# Side-chain swaps in a minibinder against a DUF1858 protein

The target was a DUF1858 domain-containing protein from Thermodesulfobacteriota.

Target sequence: MDQADGFQKDPITPQMTLIDIIYRWRSTEQVFVAYEEQAGVCLRCRALFDTLAAAAEKYGLDLNRLLADLNALARISDCEKGDFP

Starting binder sequence: SSSKIKLSPEKTIYIIELLMKFPGEEVKEQIEGLIEAVKILVKDNEELYKEYQEIEKKDESAESKEDIEDLLKKLYKLVKKVLKKEEEEENN

All structures and outcomes here are computed predictions, and none has experimental support.

Mutant 1. The binder took three swaps: I to P at position 15, E to D at 26 and E to K at 29. I15, in its first helix, had packed against target I19 and F49. In its second helix, E26 had rested on target C45 and E29 had grazed target R46. With these swaps, the binder was expected to bind much less tightly than the starting design, which remained the incumbent. No reliable pose emerged. Proline disrupts helices and was the likeliest culprit, though it was not tested alone.

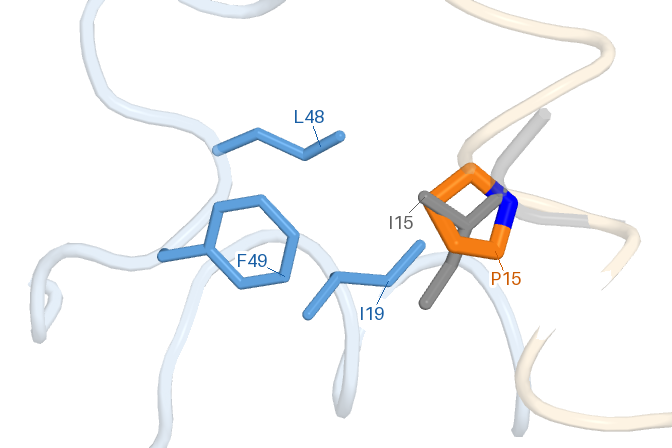
I to P at binder position 15, overlaid on the earlier pose near target I19, L48 and F49, with the old side chain gray, the new one orange and target residues blue. Here and below, any dashes link polar atoms that lie close in one sampled model; a bond that most other predictions lack is treated as absent in the text.

Mutant 2. The swap was Y to H at position 14, where the tyrosine had lain against target I19, I22, Y23 and R26. In simulations of the complex, this mutant was predicted to bind less favorably than the incumbent. Histidine kept Y23 and R26 but lost I19 and I22, while binder L18 left target L48 and binder K21 came near the like-charged target R44. A smaller, more polar ring probably covered this hydrophobic patch poorly.

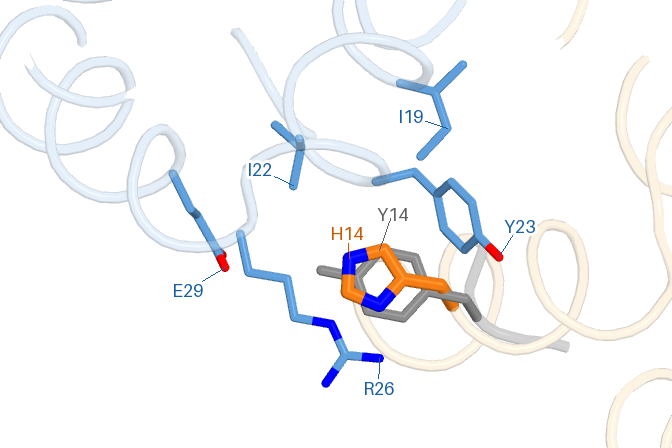
Y to H at binder position 14, with target I19, I22, Y23, R26 and E29.

Mutant 3. This combined E to Y at position 10, L to Y at 18 and E to W at 26. E10 had only brushed target Y23, L18 had packed against target L48, and E26 against target C45. The result was a weaker predicted hit than the incumbent. Yet Y18 hydrogen-bonded to target E29 and packed against it, R44 and L48, while W26 reached target C42 as well as C45. Y10 stayed peripheral. The added contacts did not explain the decline, and no single swap could be blamed.

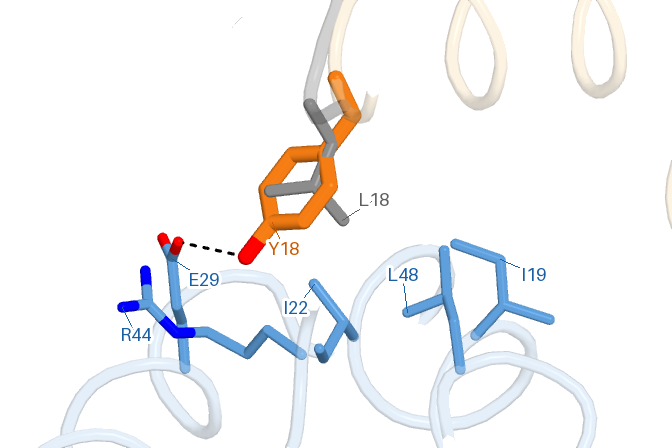
L to Y at binder position 18, with target I19, I22, E29, R44 and L48.

Mutant 4. E to K at position 29 was tried alone, replacing the binder glutamate that grazed target R46. Modelled recognition of the target was about equal to the incumbent's, and the swap was not kept. The lysine made no lasting contact, although binder I5 settled against target F49. Charge here seemed to matter little, pointing to the other two swaps as the trouble in mutant 1.

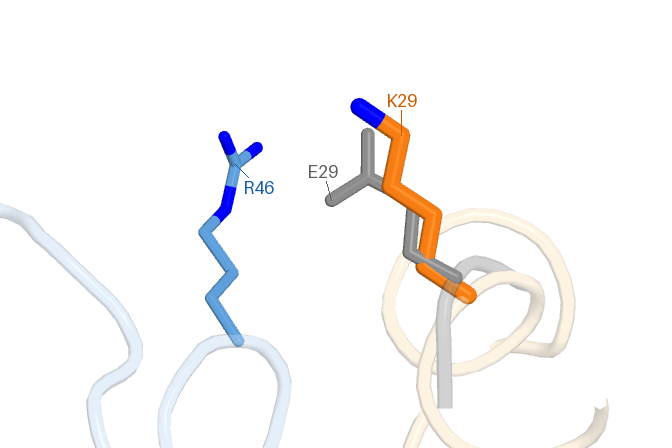
E to K at binder position 29, with target R46.

Mutant 5. The swap was L to P at position 18, the first-helix residue that packed against target L48. With proline there, the binder was expected to bind far less tightly, and it could not be placed on the target with confidence. Proline lacks the backbone NH that a helix needs for hydrogen bonding, so it probably distorted this helix as well as removing leucine's hydrophobic surface.

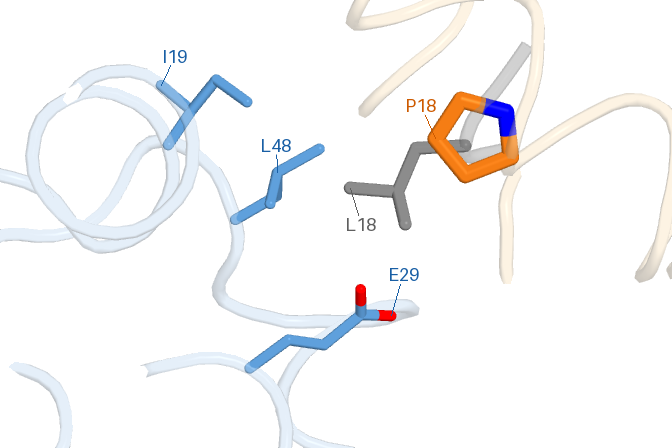
L to P at binder position 18, overlaid on the earlier pose near target I19, E29 and L48.

Mutant 6. The swap was G to T at position 33 in the second helix, where glycine had made no stable contact with the target. In simulations, the mutant was predicted to bind far more favorably, and it became the incumbent. T33 packed against target F49, as did binder I5. Because the I5 contact had also appeared in mutant 4 without benefit, the likelier cause was threonine itself, supplying a side chain beside an aromatic ring where there had been none.

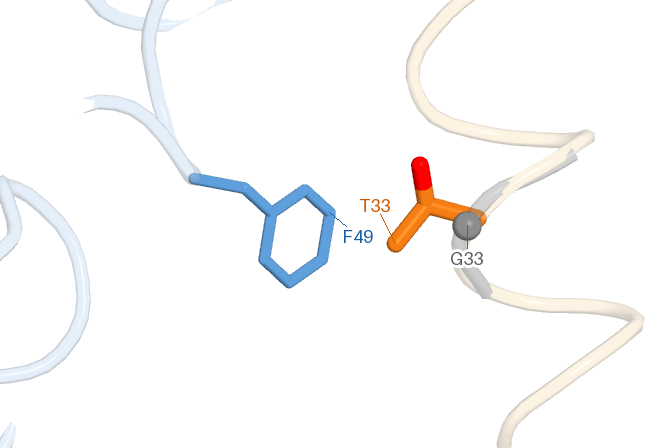
G to T at binder position 33, with target F49.

Mutant 7. On the T33 background came Y to I at position 14, removing the ring that spanned target I19, I22, Y23 and R26. This gave a weaker predicted hit than the incumbent. Isoleucine held only Y23. Binder K11 reached target I19, binder E26 lost a salt bridge to target R46, and binder Q30 shifted its backbone hydrogen bonding from target R46 to R44 and A47. Read alongside histidine, this suggested that the site needed a broad ring as well as hydrophobicity.

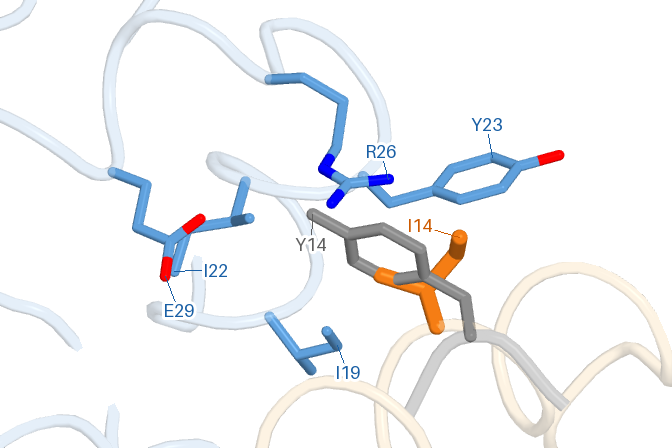
Y to I at binder position 14, with target I19, I22, Y23, R26 and E29.

Mutant 8. The swap was F to S at position 22, in the loop between the binder's first two helices. The phenylalanine had packed against target C42, R44 and C45. Predicted recognition was poorer than the incumbent's. Serine retained only C45, and binder I5 left target F49. Binder Q30 traded its hydrogen bond to the backbone of target R46 for bonds to that of R44, A47 and L48. These apparently could not make up for the missing nonpolar bulk.

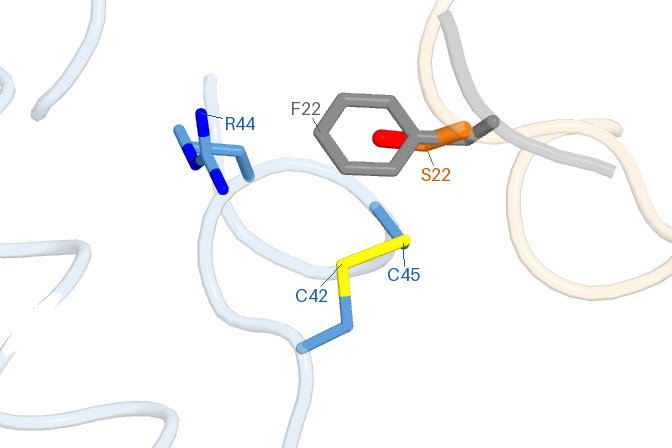
F to S at binder position 22, with target C42, R44 and C45.

Mutant 9. This joined Y to F at position 14, F to L at 22 and Q to S at 30. Y14 had covered target I19, I22, Y23 and R26, and F22 had covered target C42, R44 and C45. Q30 had packed against target C45, R46 and F49 and hydrogen-bonded to the R46 backbone. With these swaps, the binder was expected to bind more tightly, and it became the incumbent, carrying T33 along.

F14 and L22 kept their predecessors' partners, while S30 hydrogen-bonded to the backbone of target C45. Binder L18 gained target I22, and binder L19 lost target L48. Trimming the side chains may have let the surfaces fit better, but the credit could not be divided among the swaps.

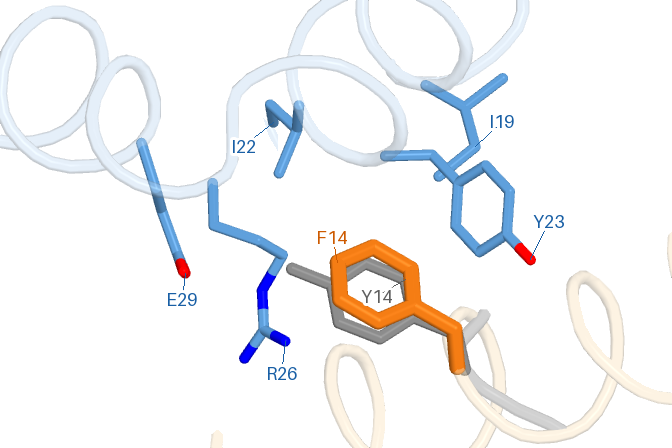
Y to F at binder position 14, with target I19, I22, Y23, R26 and E29.

Mutant 10. The swaps were E to S at position 25, E to K at 46 and E to A at 90, in the binder's second, third and fourth helices. None of these glutamates had steadily touched the target. In simulations, the mutant was computed to bind about as favorably as the incumbent, which stayed. The replacements made no lasting contacts either, which probably explained why a sizeable shift in net charge had so little effect.

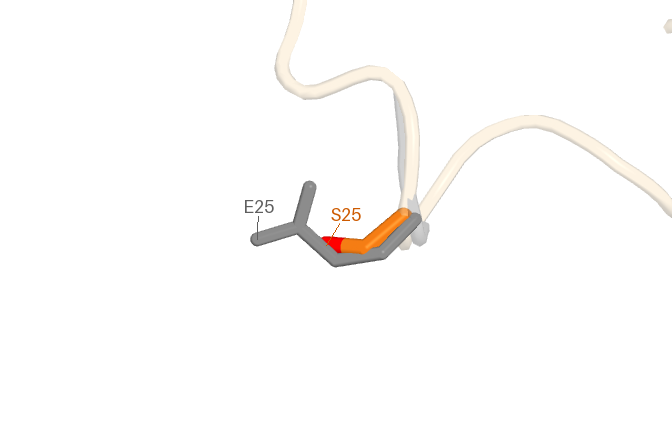
E to S at binder position 25, with no target residue near enough to show.

Mutant 11. The swap was E to K at position 10, where the glutamate skimmed target Y23. The mutant was a comparable predicted hit to the incumbent and was not adopted. Lysine also just skimmed Y23, suggesting that this position lay too near the edge of the interface for its charge to count.

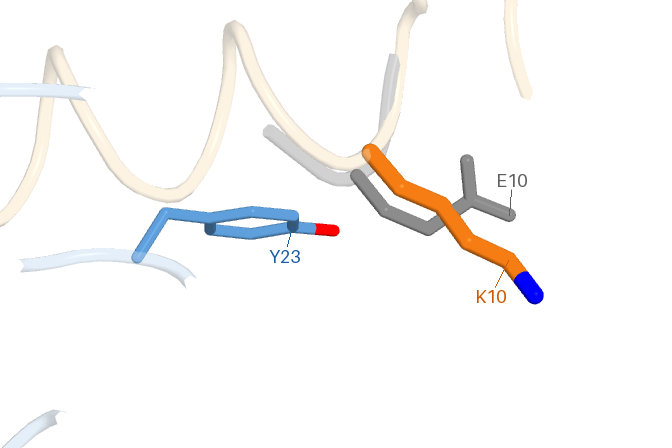
E to K at binder position 10, with target Y23.

Mutant 12. This combined L to M at position 18, P to V at 23 and E to V at 26. L18 had packed against target I22, and the loop residue P23 had lightly touched target C42 and C45. E26 had rested on C45 and formed a salt bridge with target R46. Modelled recognition was far poorer than the incumbent's.

M18 met target L48 instead of I22, V23 made no steady contact, and V26 only brushed C45, with no salt bridge. Binder V27 moved from target C45 to R46, and binder E25 met target C42. Losing both the charge pair and a loop-stiffening proline may have unseated this region, though the methionine could also have contributed.

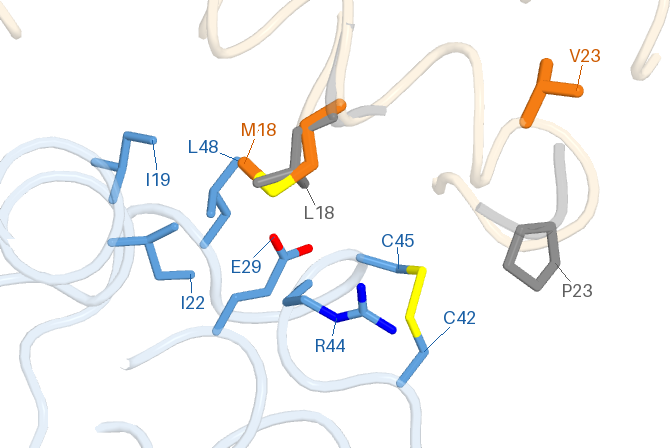
L to M at binder position 18 and P to V at 23, with target I19, I22, E29, C42, R44, C45 and L48.

Mutant 13. The swaps were I to Q at position 15, L to M at 18 and K to P at 21. I15 had packed against target I19 and F49, L18 against target I22, and K21 had formed a salt bridge with target E29. The binder was now expected to bind much less tightly than the incumbent, and no trustworthy pose was found. A polar group in a hydrophobic contact, a lost salt bridge and a proline at the helix end were all plausible causes.

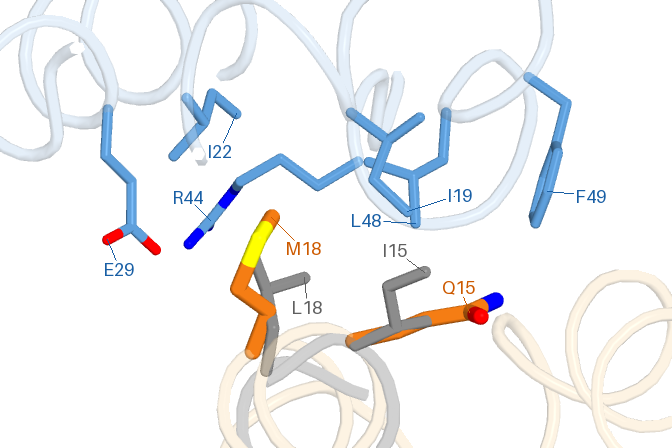
I to Q at binder position 15 and L to M at 18, with target I19, I22, E29, R44, L48 and F49.

Mutant 14. The swap was V to I at position 27, a second-helix residue resting on target C45. In simulations, this mutant was predicted to bind about as favorably as the incumbent, so valine stayed. Isoleucine made the same contact, and its extra carbon seemed to fit without finding anything new to touch.

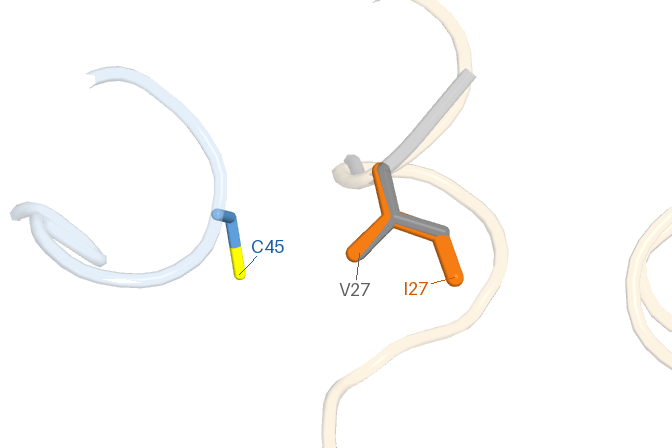
V to I at binder position 27, with target C45.

Mutant 15. The swap was L to E at position 18, where leucine packed against target I22. It produced a far weaker predicted hit than the incumbent. The glutamate lost that packing and sat near target E29, another negative charge. Repulsion and the cost of burying a carboxylate probably outweighed the new contacts of binder L19 with target L48 and binder P23 with target C45.

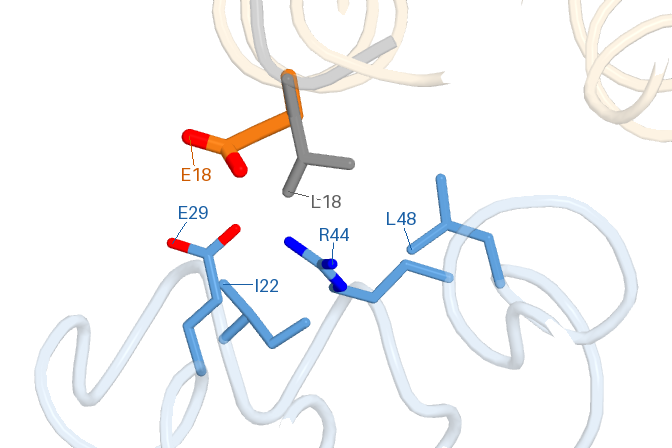
L to E at binder position 18, with target I22, E29, R44 and L48.

Mutant 16. This brought K to H at position 11, F to D at 14 and S to W at 30. K11 had formed a salt bridge with target D20 and packed against target Y23. F14 had covered target I19, I22, Y23 and R26, and S30 had bonded to the backbone of target C45. Predicted recognition was far poorer than the incumbent's, with no dependable pose. Histidine probably weakened the charge pair, aspartate offered little to the hydrophobic patch, and tryptophan may have been too bulky, but their effects could not be separated.

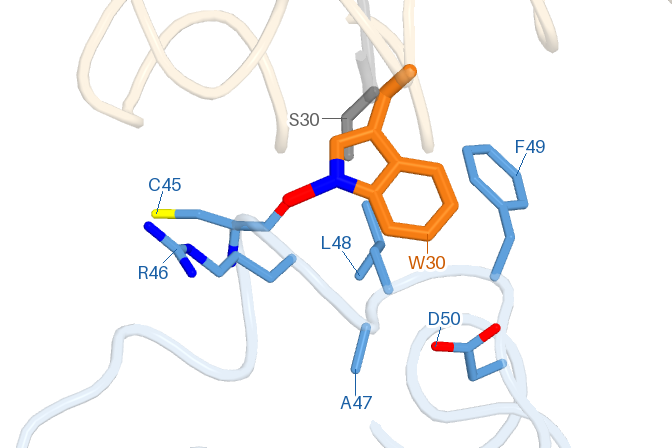
S to W at binder position 30, with target C45, R46, A47, L48, F49 and D50.

Mutant 17. The swaps were K to E at position 11, F to Y at 14 and L to F at 22, the latter two restoring starting residues. K11 had paired with target D20 and leaned on Y23, F14 had covered target I19, I22, Y23 and R26, and L22 had packed against target C42, R44 and C45. With these swaps, the binder was expected to bind less tightly, and the incumbent stood.

Y14 and F22 kept those partners, and E11 still touched Y23 but now faced D20 with a like charge. Binder L18 lost target I22, while binder L19 met target L48 and binder S30 met target F49. Repulsion was a likely contributor, although the reversions may also have undone part of the gain in mutant 9.

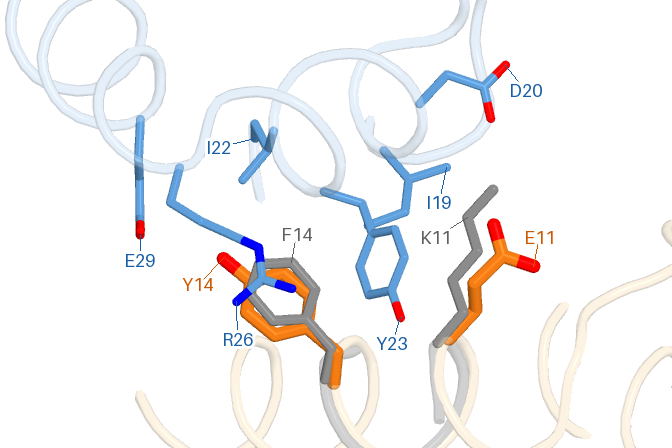
F to Y at binder position 14 and K to E at 11, with target I19, D20, I22, Y23, R26 and E29.

The best design overall was mutant 9, which carried G to T at position 33, Y to F at 14, F to L at 22 and Q to S at 30. It was predicted to bind far better than the starting design, through a confidently modelled interface.

Final binder sequence: SSSKIKLSPEKTIFIIELLMKLPGEEVKESIETLIEAVKILVKDNEELYKEYQEIEKKDESAESKEDIEDLLKKLYKLVKKVLKKEEEEENN

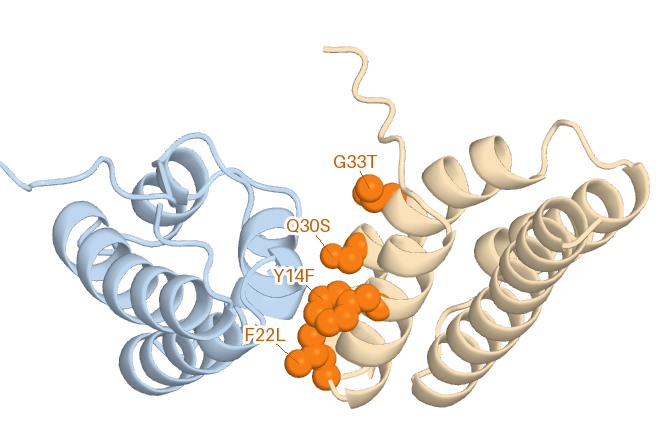
The final complex, with the target pale blue, the binder pale orange and side chains that differ from the start as orange spheres.

Against this target, the predictions favored hydrophobic packing from the binder's first helix: a broad aromatic ring at position 14 over target I19, I22, Y23 and R26, with I15 and L18 alongside. Binder position 22 needed nonpolar bulk, such as leucine or phenylalanine, against target C42, R44 and C45, and position 27 accepted valine or isoleucine. The clearest single gain came from threonine at 33 against target F49. Serine at 30, bonded to the target backbone, was favored as part of a combination.

The best model also kept salt bridges from binder K11, K21 and E26 to target D20, E29 and R46, respectively, though none was tested alone. Charge at binder positions 10, 25, 29, 46 and 90 appeared to matter little. The predictions argued against proline within the first helix, smaller side chains than phenylalanine at 14, serine at 22, and acidic residues facing target E29 or, less certainly, D20.